Q: The target is 7,8-dihydroneopterin aldolase from a Chloroflexota bacterium.

Target sequence: MTHAALSVQSIAMTDKIILRGAQFHGKHGVSPEERVVGGRIIVDVTIEYDLARAGASDDLADTISYSDVFKTVRHLVEDTESLLLETLAYKISDALFEKFPIAAATVYVRKQPPPIRGVVESAGVEIHRVRETP

Starting nanobody, numbered sequentially: QVQLVESGGGLVQAGGSLRLSCAASGFTVITYNMYWYRQAPGKEREWVAAIKKGSDKTRYADSVKGRFTISRDNAKNTVYLQMNSLKPEDTAVYYCNVLIKESNERQYDYWGQGTQVTVSA

A model of the two together, with the target as the first chain:
């Protein structure tokens, strides 16, 4: 066996649940005016979680529902305020780790359009966090 | 409250058999899908077998199909893994597992401490 063959098999073992392009109206920004008016916030979430059980059982009870992930994200974006998108991203990831037995999460939060003079489609932050072993 | 305790592991020669037990407390095994996983040294934990809540429907990883059988004893609140035709590749710590969704949309994976199975050539 070559190292390349083992490498390919290892890569295939990582499973993900993905929520992409979730759009909300949220009150996040350093300027007070931005927090009063709000703006469009878009969130992508990638959760690392073992999907073999759900694949075997065809049972929603064996996986993490993307609807539950969406509701968690919606709450943090719509019902809380922050100065920084970094803070919002960390709040979202904290909530995901608290609610779900996930191994890792990638959270990408952006303003579209951003409050920037010029032609910029979006601006945001992306964080990646792994569950710390107790 | 929720606890899973595996037992029945040991040293066995290739071709031999073992039966693992997973005694559960804090929940009723018939009401949840129940799983066996294993972890060989230096490898990721991998799914082995499943038994569906409320039924006798079972599923297996390809590497163990035809050799392993998962079953449940509801009176003892215990799940079993019968392992036949064991191979050295089956050497691993075997874990019992359940995923429980609580009322506030929170979900928890519960694992036992595991039981060692060693298959000698």
């Amino acid at each position: 066996m070559t190292h390349a063959a083992l490498s390919v098999q290892s890569i295939a073992m990582t499973d993900k649940i993905i929520l992409r392009g979730a759009q909300f109206h949220g009150k996040h920004g350093v300027s007070p005016e931005e927090r009063v008016v709000g703006g469009r916030i878009i969130v992508d979430v990638t959760i690392e979680y073992d999907l073999a059980r759900a694949g075997a059982s065809d049972d929603l009870a064996d996986t993490i529902s993307y609807s539950d992930v969406f509701k968690t994200v919606r709450h943090l974006v719509e019902d809380t305020e922050s100065l920084l998108l970094e803070t919002l991203a960390y709040k979202i990831s904290d909530a995901l780790f608290e609610k779900f037995p996930i191994a890792a999460a990638t959270v990408y939060v952006r303003k579209q359009p951003p409050p920037i003079r010029g032609v910029v489609e979006s601006a945001g932050v992306e964080i990646h966090r792994v569950r710390e072993t107790p | 409250q929720v606890q899973l305790v595996e037992s029945g592991g040991g040293l066995v020669q290739a071709g031999g058999s073992l039966r693992l037990s997973c005694a559960a407390s804090g929940f009723t095994v018939i009401t949840y899908n129940m799983y066996w996983y294993r972890q060989a040294p230096g490898k990721e934990r991998e799914w082995v077998a499943a038994i569906k809540k409320g039924s006798d429907k079972t599923r297996y990883a390809d590497s163990v199909k035809g050799r392993f059988t998962i079953s449940r004893d509801n009176a003892k609140n215990t799940v079993y893994l019968q392992m036949n035709s064991l191979k050295p590749e089956d050497t691993a710590v075997y874990y019992c597992n359940v995923l429980i969704k609580e009322s506030n949309e929170r979900q928890y994976d519960y694992w036992g401490q595991g039981t060692q199975v060693t298959v000698s050539a």

A: All structures and outcomes here are computed predictions, and none has been tested by experiment.

Q: The first step mutates the binder's leucine 99 to glutamate, in CDR3. What happens?

A: It is a large predicted loss. Leu99 rests against the target's Asp62, so glutamate would put one negative charge beside another. That repulsion is a plausible cause, though the mutant has no reliable pose to inspect.

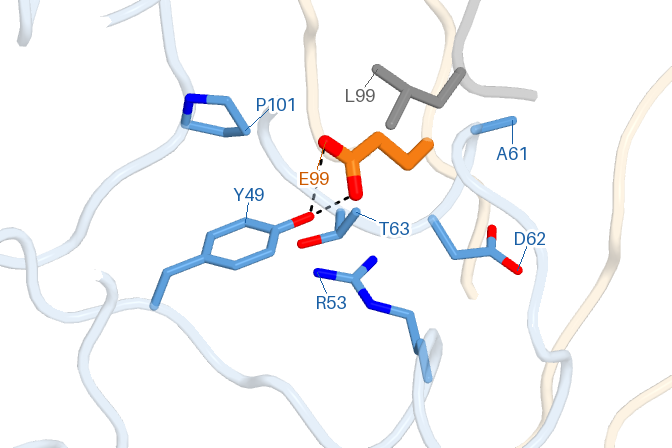
Leucine 99 to glutamate near the target's Arg53 and Asp62, with the old side chain gray, the new one orange and target residues blue. In every panel, a dashed line is a polar contact in that particular model; the text goes by what most predictions agree on, which may be fewer bonds.

Q: What about asparagine 33 to methionine, in CDR1?

A: This is expected to be a much weaker binder, with no dependable placement on the target. Asn33 hydrogen-bonds to the target's Asp59 and Asp62. Methionine has no donor group to offer these carboxylates, which probably explains the result.

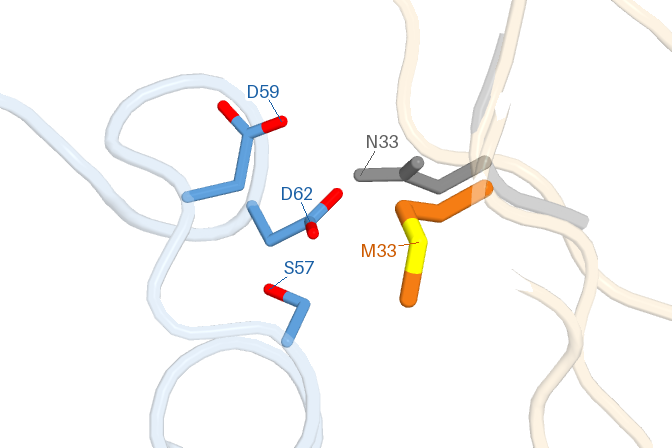
Asparagine 33 to methionine, with the target's Ser57, Asp59 and Asp62.

Q: And glutamine 107 to leucine, in CDR3?

A: That gives a predicted gain and becomes the current lead. Gln107 hydrogen-bonds to the backbone of the target's Thr63 and touches Phe100. Leucine gives up both, lies against the target's Pro101, and keeps the backbone-to-backbone bond with its Lys99.

A nonpolar side chain seems to suit the proline ring, but the pose also shifts. The binder's Leu99 now reaches the target's Arg53, while the binder's Asp109 loses a hydrogen bond to the target's Tyr49.

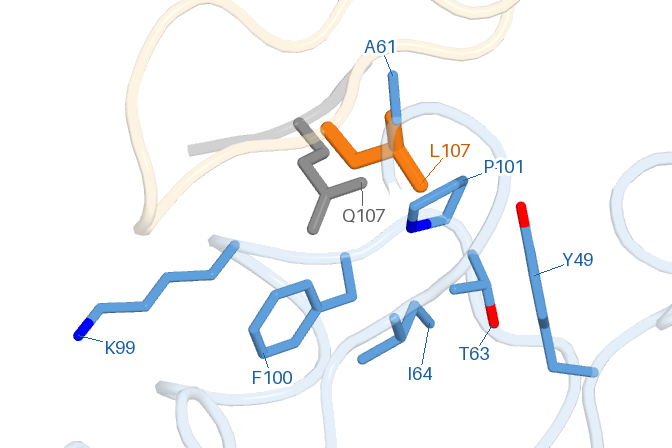
Glutamine 107 to leucine, with the target's Thr63, Lys99, Phe100 and Pro101.

Q: The next step pairs leucine 99 to isoleucine with arginine 106 to tyrosine, both in CDR3. How does it compare?

A: The pair is expected to make a stronger binder, and both mutations are kept. Ile99 touches the target's Arg53 and Asp62, as leucine does. At 106, a salt bridge to the target's Glu98 gives way to a hydrogen bond, and tyrosine lies against both Glu98 and Lys99. The binder's Leu107 also gains contact with the target's Thr63 and Ile64. Closer packing may be the benefit, but neither mutation can be credited alone.

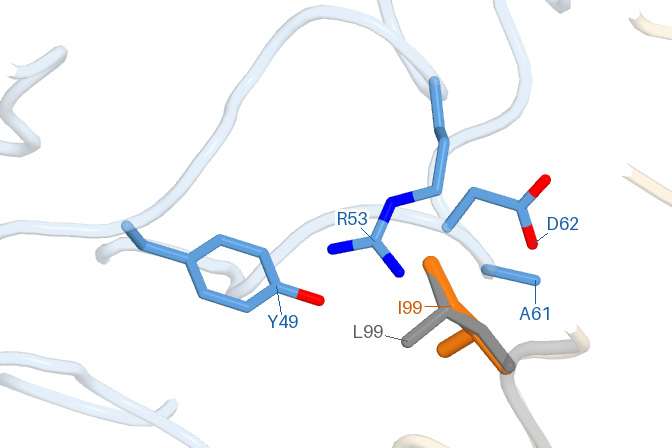
Leucine 99 to isoleucine, with the target's Tyr49, Arg53, Ala61 and Asp62.

Q: What follows from glutamate 105 to lysine, in CDR3, with leucine 107 to glutamine?

A: A predicted loss, so the current lead stands. Glu105 sits against the target's like-charged Asp68, whereas lysine only grazes the target's Lys99. Gln107 regains its bond to the target's Thr63 backbone but loses the packing on Thr63 and Ile64. The binder's Lys101 also leaves the target's Leu60 and Ala61 for a salt bridge with Asp68. Losing leucine is a reasonable suspect, given its earlier gain, though the lysine may contribute.

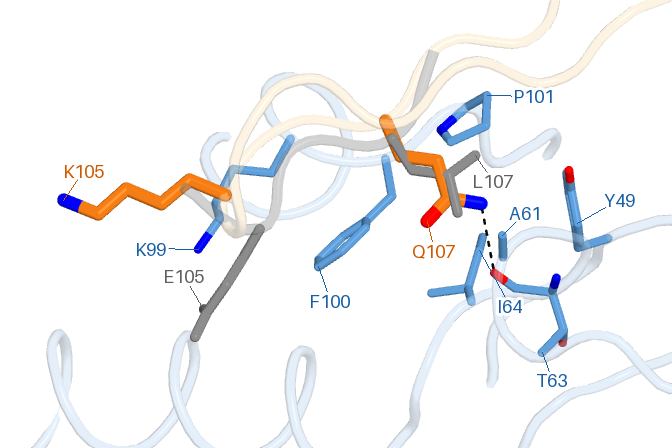
Leucine 107 to glutamine and glutamate 105 to lysine, with the target's Thr63, Ile64, Lys99 and Pro101.

Q: How about tyrosine 35 to tryptophan, in CDR1, with lysine 101 to alanine, in CDR3?

A: Together they bring a large predicted loss, and no convincing pose emerges. Tyr35 packs against the target's Arg53 and Asp62 and hydrogen-bonds to Ser57, Asp62 and the Arg53 backbone. The binder's Lys101 bonds to the target's Leu60 backbone and touches Ala61. Tryptophan lacks the hydroxyl and alanine lacks the long, charged arm, so either could be responsible.

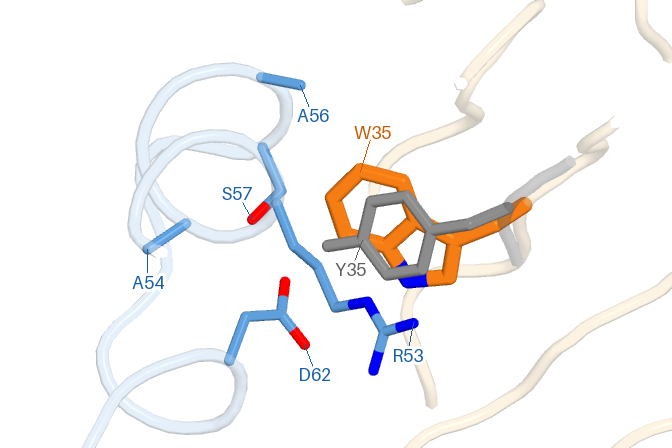
Tyrosine 35 to tryptophan, with the target's Arg53, Ser57 and Asp62.

Q: And tyrosine 35 to leucine alone?

A: Far weaker binding is expected, again without a trustworthy pose. Leucine is shorter and its side chain cannot hydrogen-bond, suggesting that a hydrophobic group is not enough between the target's Arg53, Ser57 and Asp62.

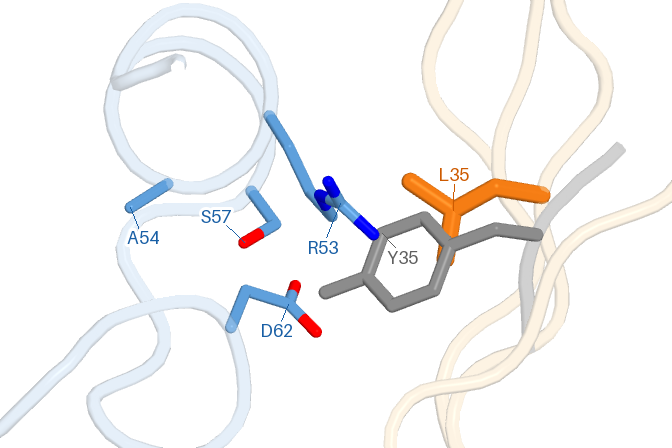
Tyrosine 35 to leucine, with the target's Arg53, Ala54, Ser57 and Asp62.

Q: What does asparagine 97 to threonine do, together with glutamate 105 to glycine, both in CDR3?

A: The result is a predicted gain, and this becomes the current lead. Thr97 keeps asparagine's hydrogen bond to the target's Arg53 but no longer packs against it. Gly105 removes the negative charge beside the target's Asp68 and only brushes Lys99 and Phe100. Elsewhere, the binder's Asn33 gains contact with the target's Ser57, and its Tyr37 loses a hydrogen bond to Arg53. Relief of repulsion is a tempting explanation, but the mutations are not separated here.

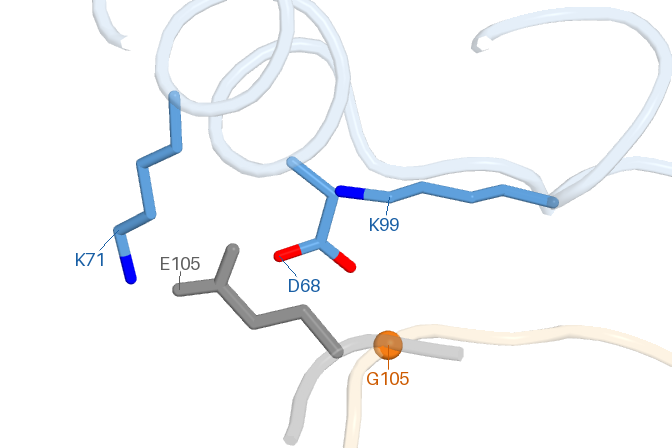
Glutamate 105 to glycine, with the target's Asp68, Lys71 and Lys99.

Q: What about tyrosine 35 to glutamate?

A: The predicted loss is large, and the binder finds no reliable placement. Glutamate is polar, but it lacks the ring that lies against the target's Arg53, and it would bring a negative charge toward Asp62. Both probably count against it.

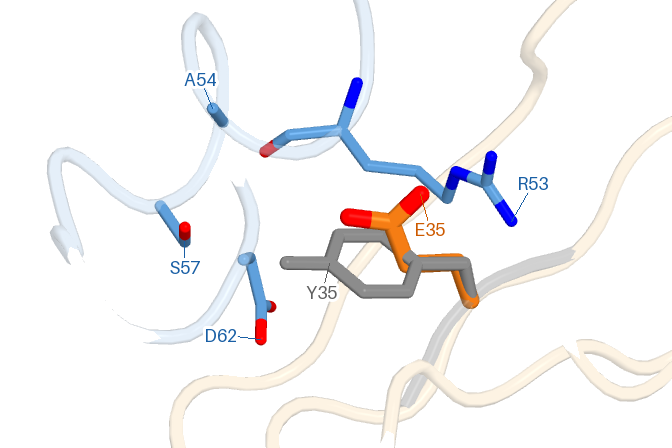
Tyrosine 35 to glutamate, laid onto the earlier design's pose, with the target's Arg53, Ser57 and Asp62.

Q: And asparagine 33 to arginine with tyrosine 35 to leucine?

A: This too is expected to be a much weaker binder, and its pose is uncertain. Arginine could in principle pair with the target's Asp59 or Asp62, but it is far longer than the asparagine that bonds to them. Since Leu35 alone already gives a large predicted loss, this step says little about arginine, except that it does not compensate.

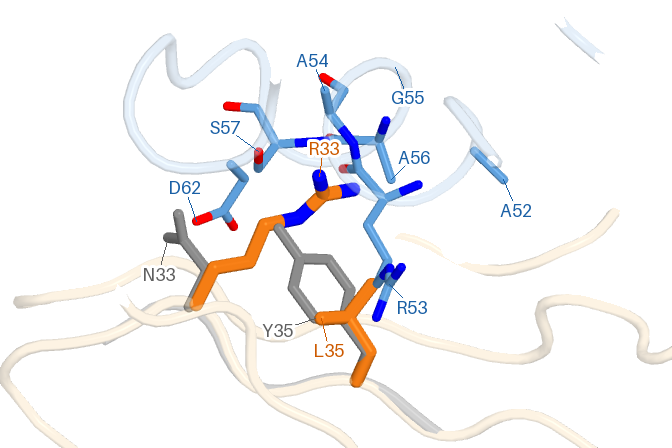
Asparagine 33 to arginine and tyrosine 35 to leucine, laid onto the earlier design's pose, with the target's Arg53, Ser57 and Asp62.

Q: How does tyrosine 35 to leucine fare by itself in the current lead?

A: It is again a large predicted loss, this time with a pose to examine. Leucine still touches the target's Arg53, but the packing on Asp62 and all of tyrosine's hydrogen bonds are gone. The binder's Thr97 gains contact with Arg53, while its Glu44 leaves the target's Ala12. This supports the inference that tyrosine's reach and hydroxyl matter.

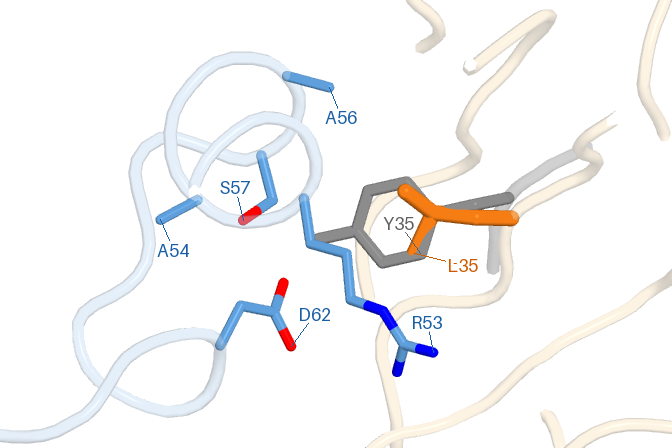
Tyrosine 35 to leucine, with the target's Arg53, Ala56, Ser57 and Asp62.

Q: Next come lysine 53 to arginine, in CDR2, and aspartate 109 to lysine, in CDR3. What is the outcome?

A: A much weaker binder is expected, with no credible pose. The binder's Lys53 forms a salt bridge with the target's Asp59, which arginine might preserve. The binder's Asp109 forms one with the target's Arg53 and touches Pro101, so lysine would turn attraction into repulsion. That reversal is the likelier cause, although it is not isolated.

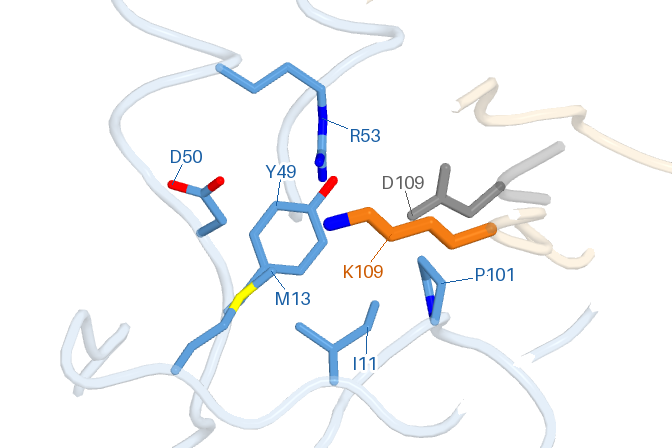
Aspartate 109 to lysine, with the target's Tyr49, Asp50, Arg53 and Pro101.

Q: What about tyrosine 35 to tryptophan with tyrosine 106 to glutamine?

A: The combination is a predicted loss. Trp35 packs against the target's Arg53, Ala56, Ser57 and Asp62 and still bonds to Asp62, but the bonds to Ser57 and the Arg53 backbone disappear. Gln106 bonds to the target's Glu98 backbone and touches Lys99, without tyrosine's packing on Glu98.

Other contacts rearrange too: the binder's Lys52 trades a bond to the target's Ser57 backbone for a salt bridge with Asp59. Tryptophan can apparently be accommodated, but the loss cannot be assigned to either mutation.

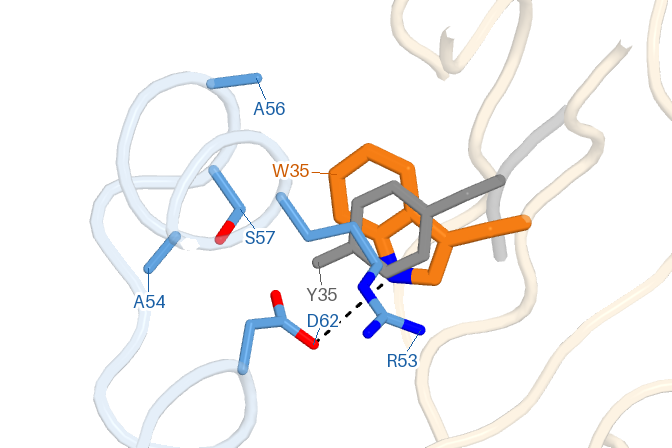
Tyrosine 35 to tryptophan, with the target's Arg53, Ala56, Ser57 and Asp62.

Q: And glycine 105 to aspartate?

A: Predicted binding is essentially unchanged, and the current lead keeps glycine. Where glycine hardly meets the target, aspartate lies against its like-charged Asp68. This has no evident cost, which casts doubt on charge relief as the reason for the earlier gain with Thr97 and Gly105.

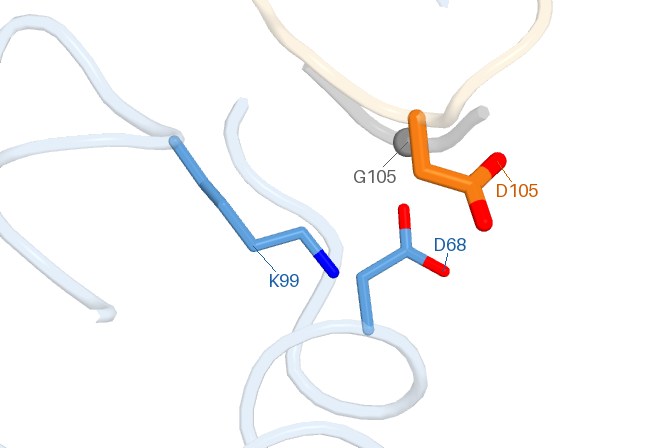
Glycine 105 to aspartate, with the target's Asp68 and Lys99.

Q: What does tyrosine 106 to tryptophan do?

A: It is expected to bind about equally well, so tyrosine stays. Tryptophan keeps the packing against the target's Glu98 and Lys99 but drops the hydrogen bond to Glu98. An aromatic face along these side chains seems to matter more than that bond.

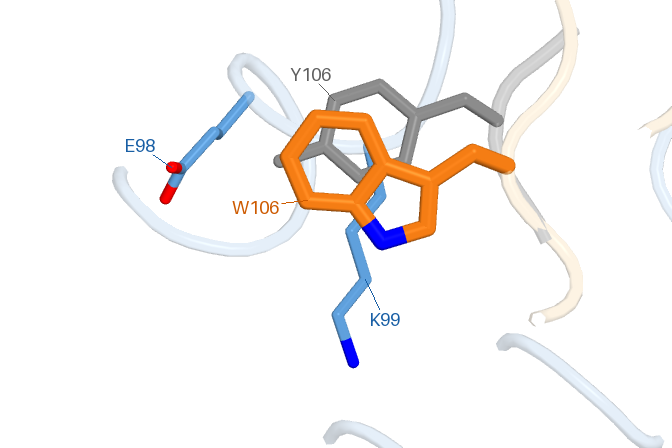
Tyrosine 106 to tryptophan, with the target's Glu98 and Lys99.

Q: And lysine 101 to leucine?

A: That is a predicted loss. The binder's Lys101 hydrogen-bonds to the backbone of the target's Leu60 and Thr63 and touches Ala61, while leucine makes no lasting contact. The binder's Asp109 regains its bond to the target's Tyr49, apparently without compensating. Lysine's long arm and amino group probably suit these backbone carbonyls.

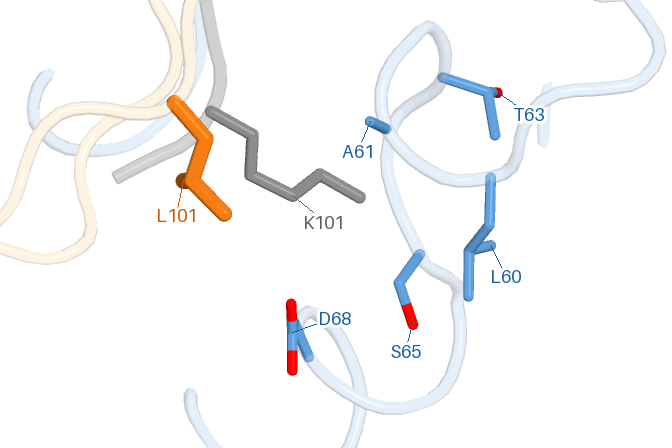
Lysine 101 to leucine, with the target's Leu60, Ala61 and Thr63.

Q: Which design comes out best overall?

A: The current lead, which carries Thr97, Ile99, Gly105, Tyr106 and Leu107, all in CDR3. It is expected to be a much stronger binder than the start, and its interface is predicted with confidence.

Final sequence: QVQLVESGGGLVQAGGSLRLSCAASGFTVITYNMYWYRQAPGKEREWVAAIKKGSDKTRYADSVKGRFTISRDNAKNTVYLQMNSLKPEDTAVYYCTVIIKESNGYLYDYWGQGTQVTVSA

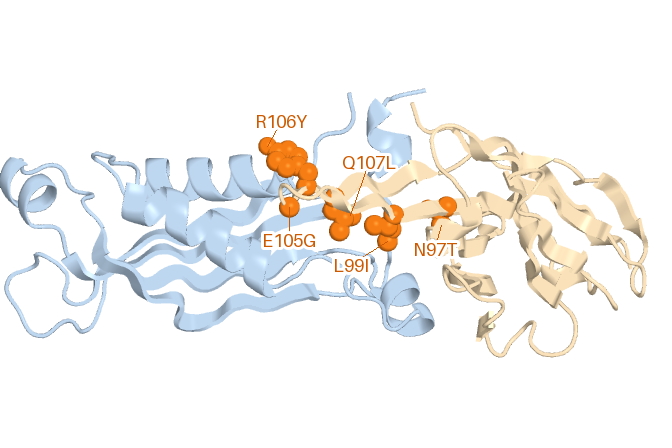
The whole final complex, with the target pale blue, the binder pale orange and side chains that differ from the start as orange spheres.

Q: What does this target want from a binder?

A: The predictions favor a precise polar fit around the target's Arg53, Ser57, Asp59 and Asp62. On the binder, that means tyrosine at 35 for its ring and hydroxyl, asparagine at 33 as a compact donor, and lysine at 101 to reach the target's backbone.

The modelled interface also pairs the binder's Asp109 and Thr97 with the target's Arg53, and the binder's Lys53 with the target's Asp59. Framework residues Tyr37 and Trp47 pack against the target's helix around Arg53, though no step probes them.

Along the binder's CDR3, the predictions favor a branched nonpolar residue at 99, an aromatic at 106 against the target's Glu98 and Lys99, and leucine at 107 against its Thr63, Ile64 and Pro101. Position 105 tolerates glycine or aspartate.

They argue against replacing Tyr35, stripping the hydrogen-bonding groups from 33 or 101, putting an acid at 99 and, less certainly, putting a positive charge at 109.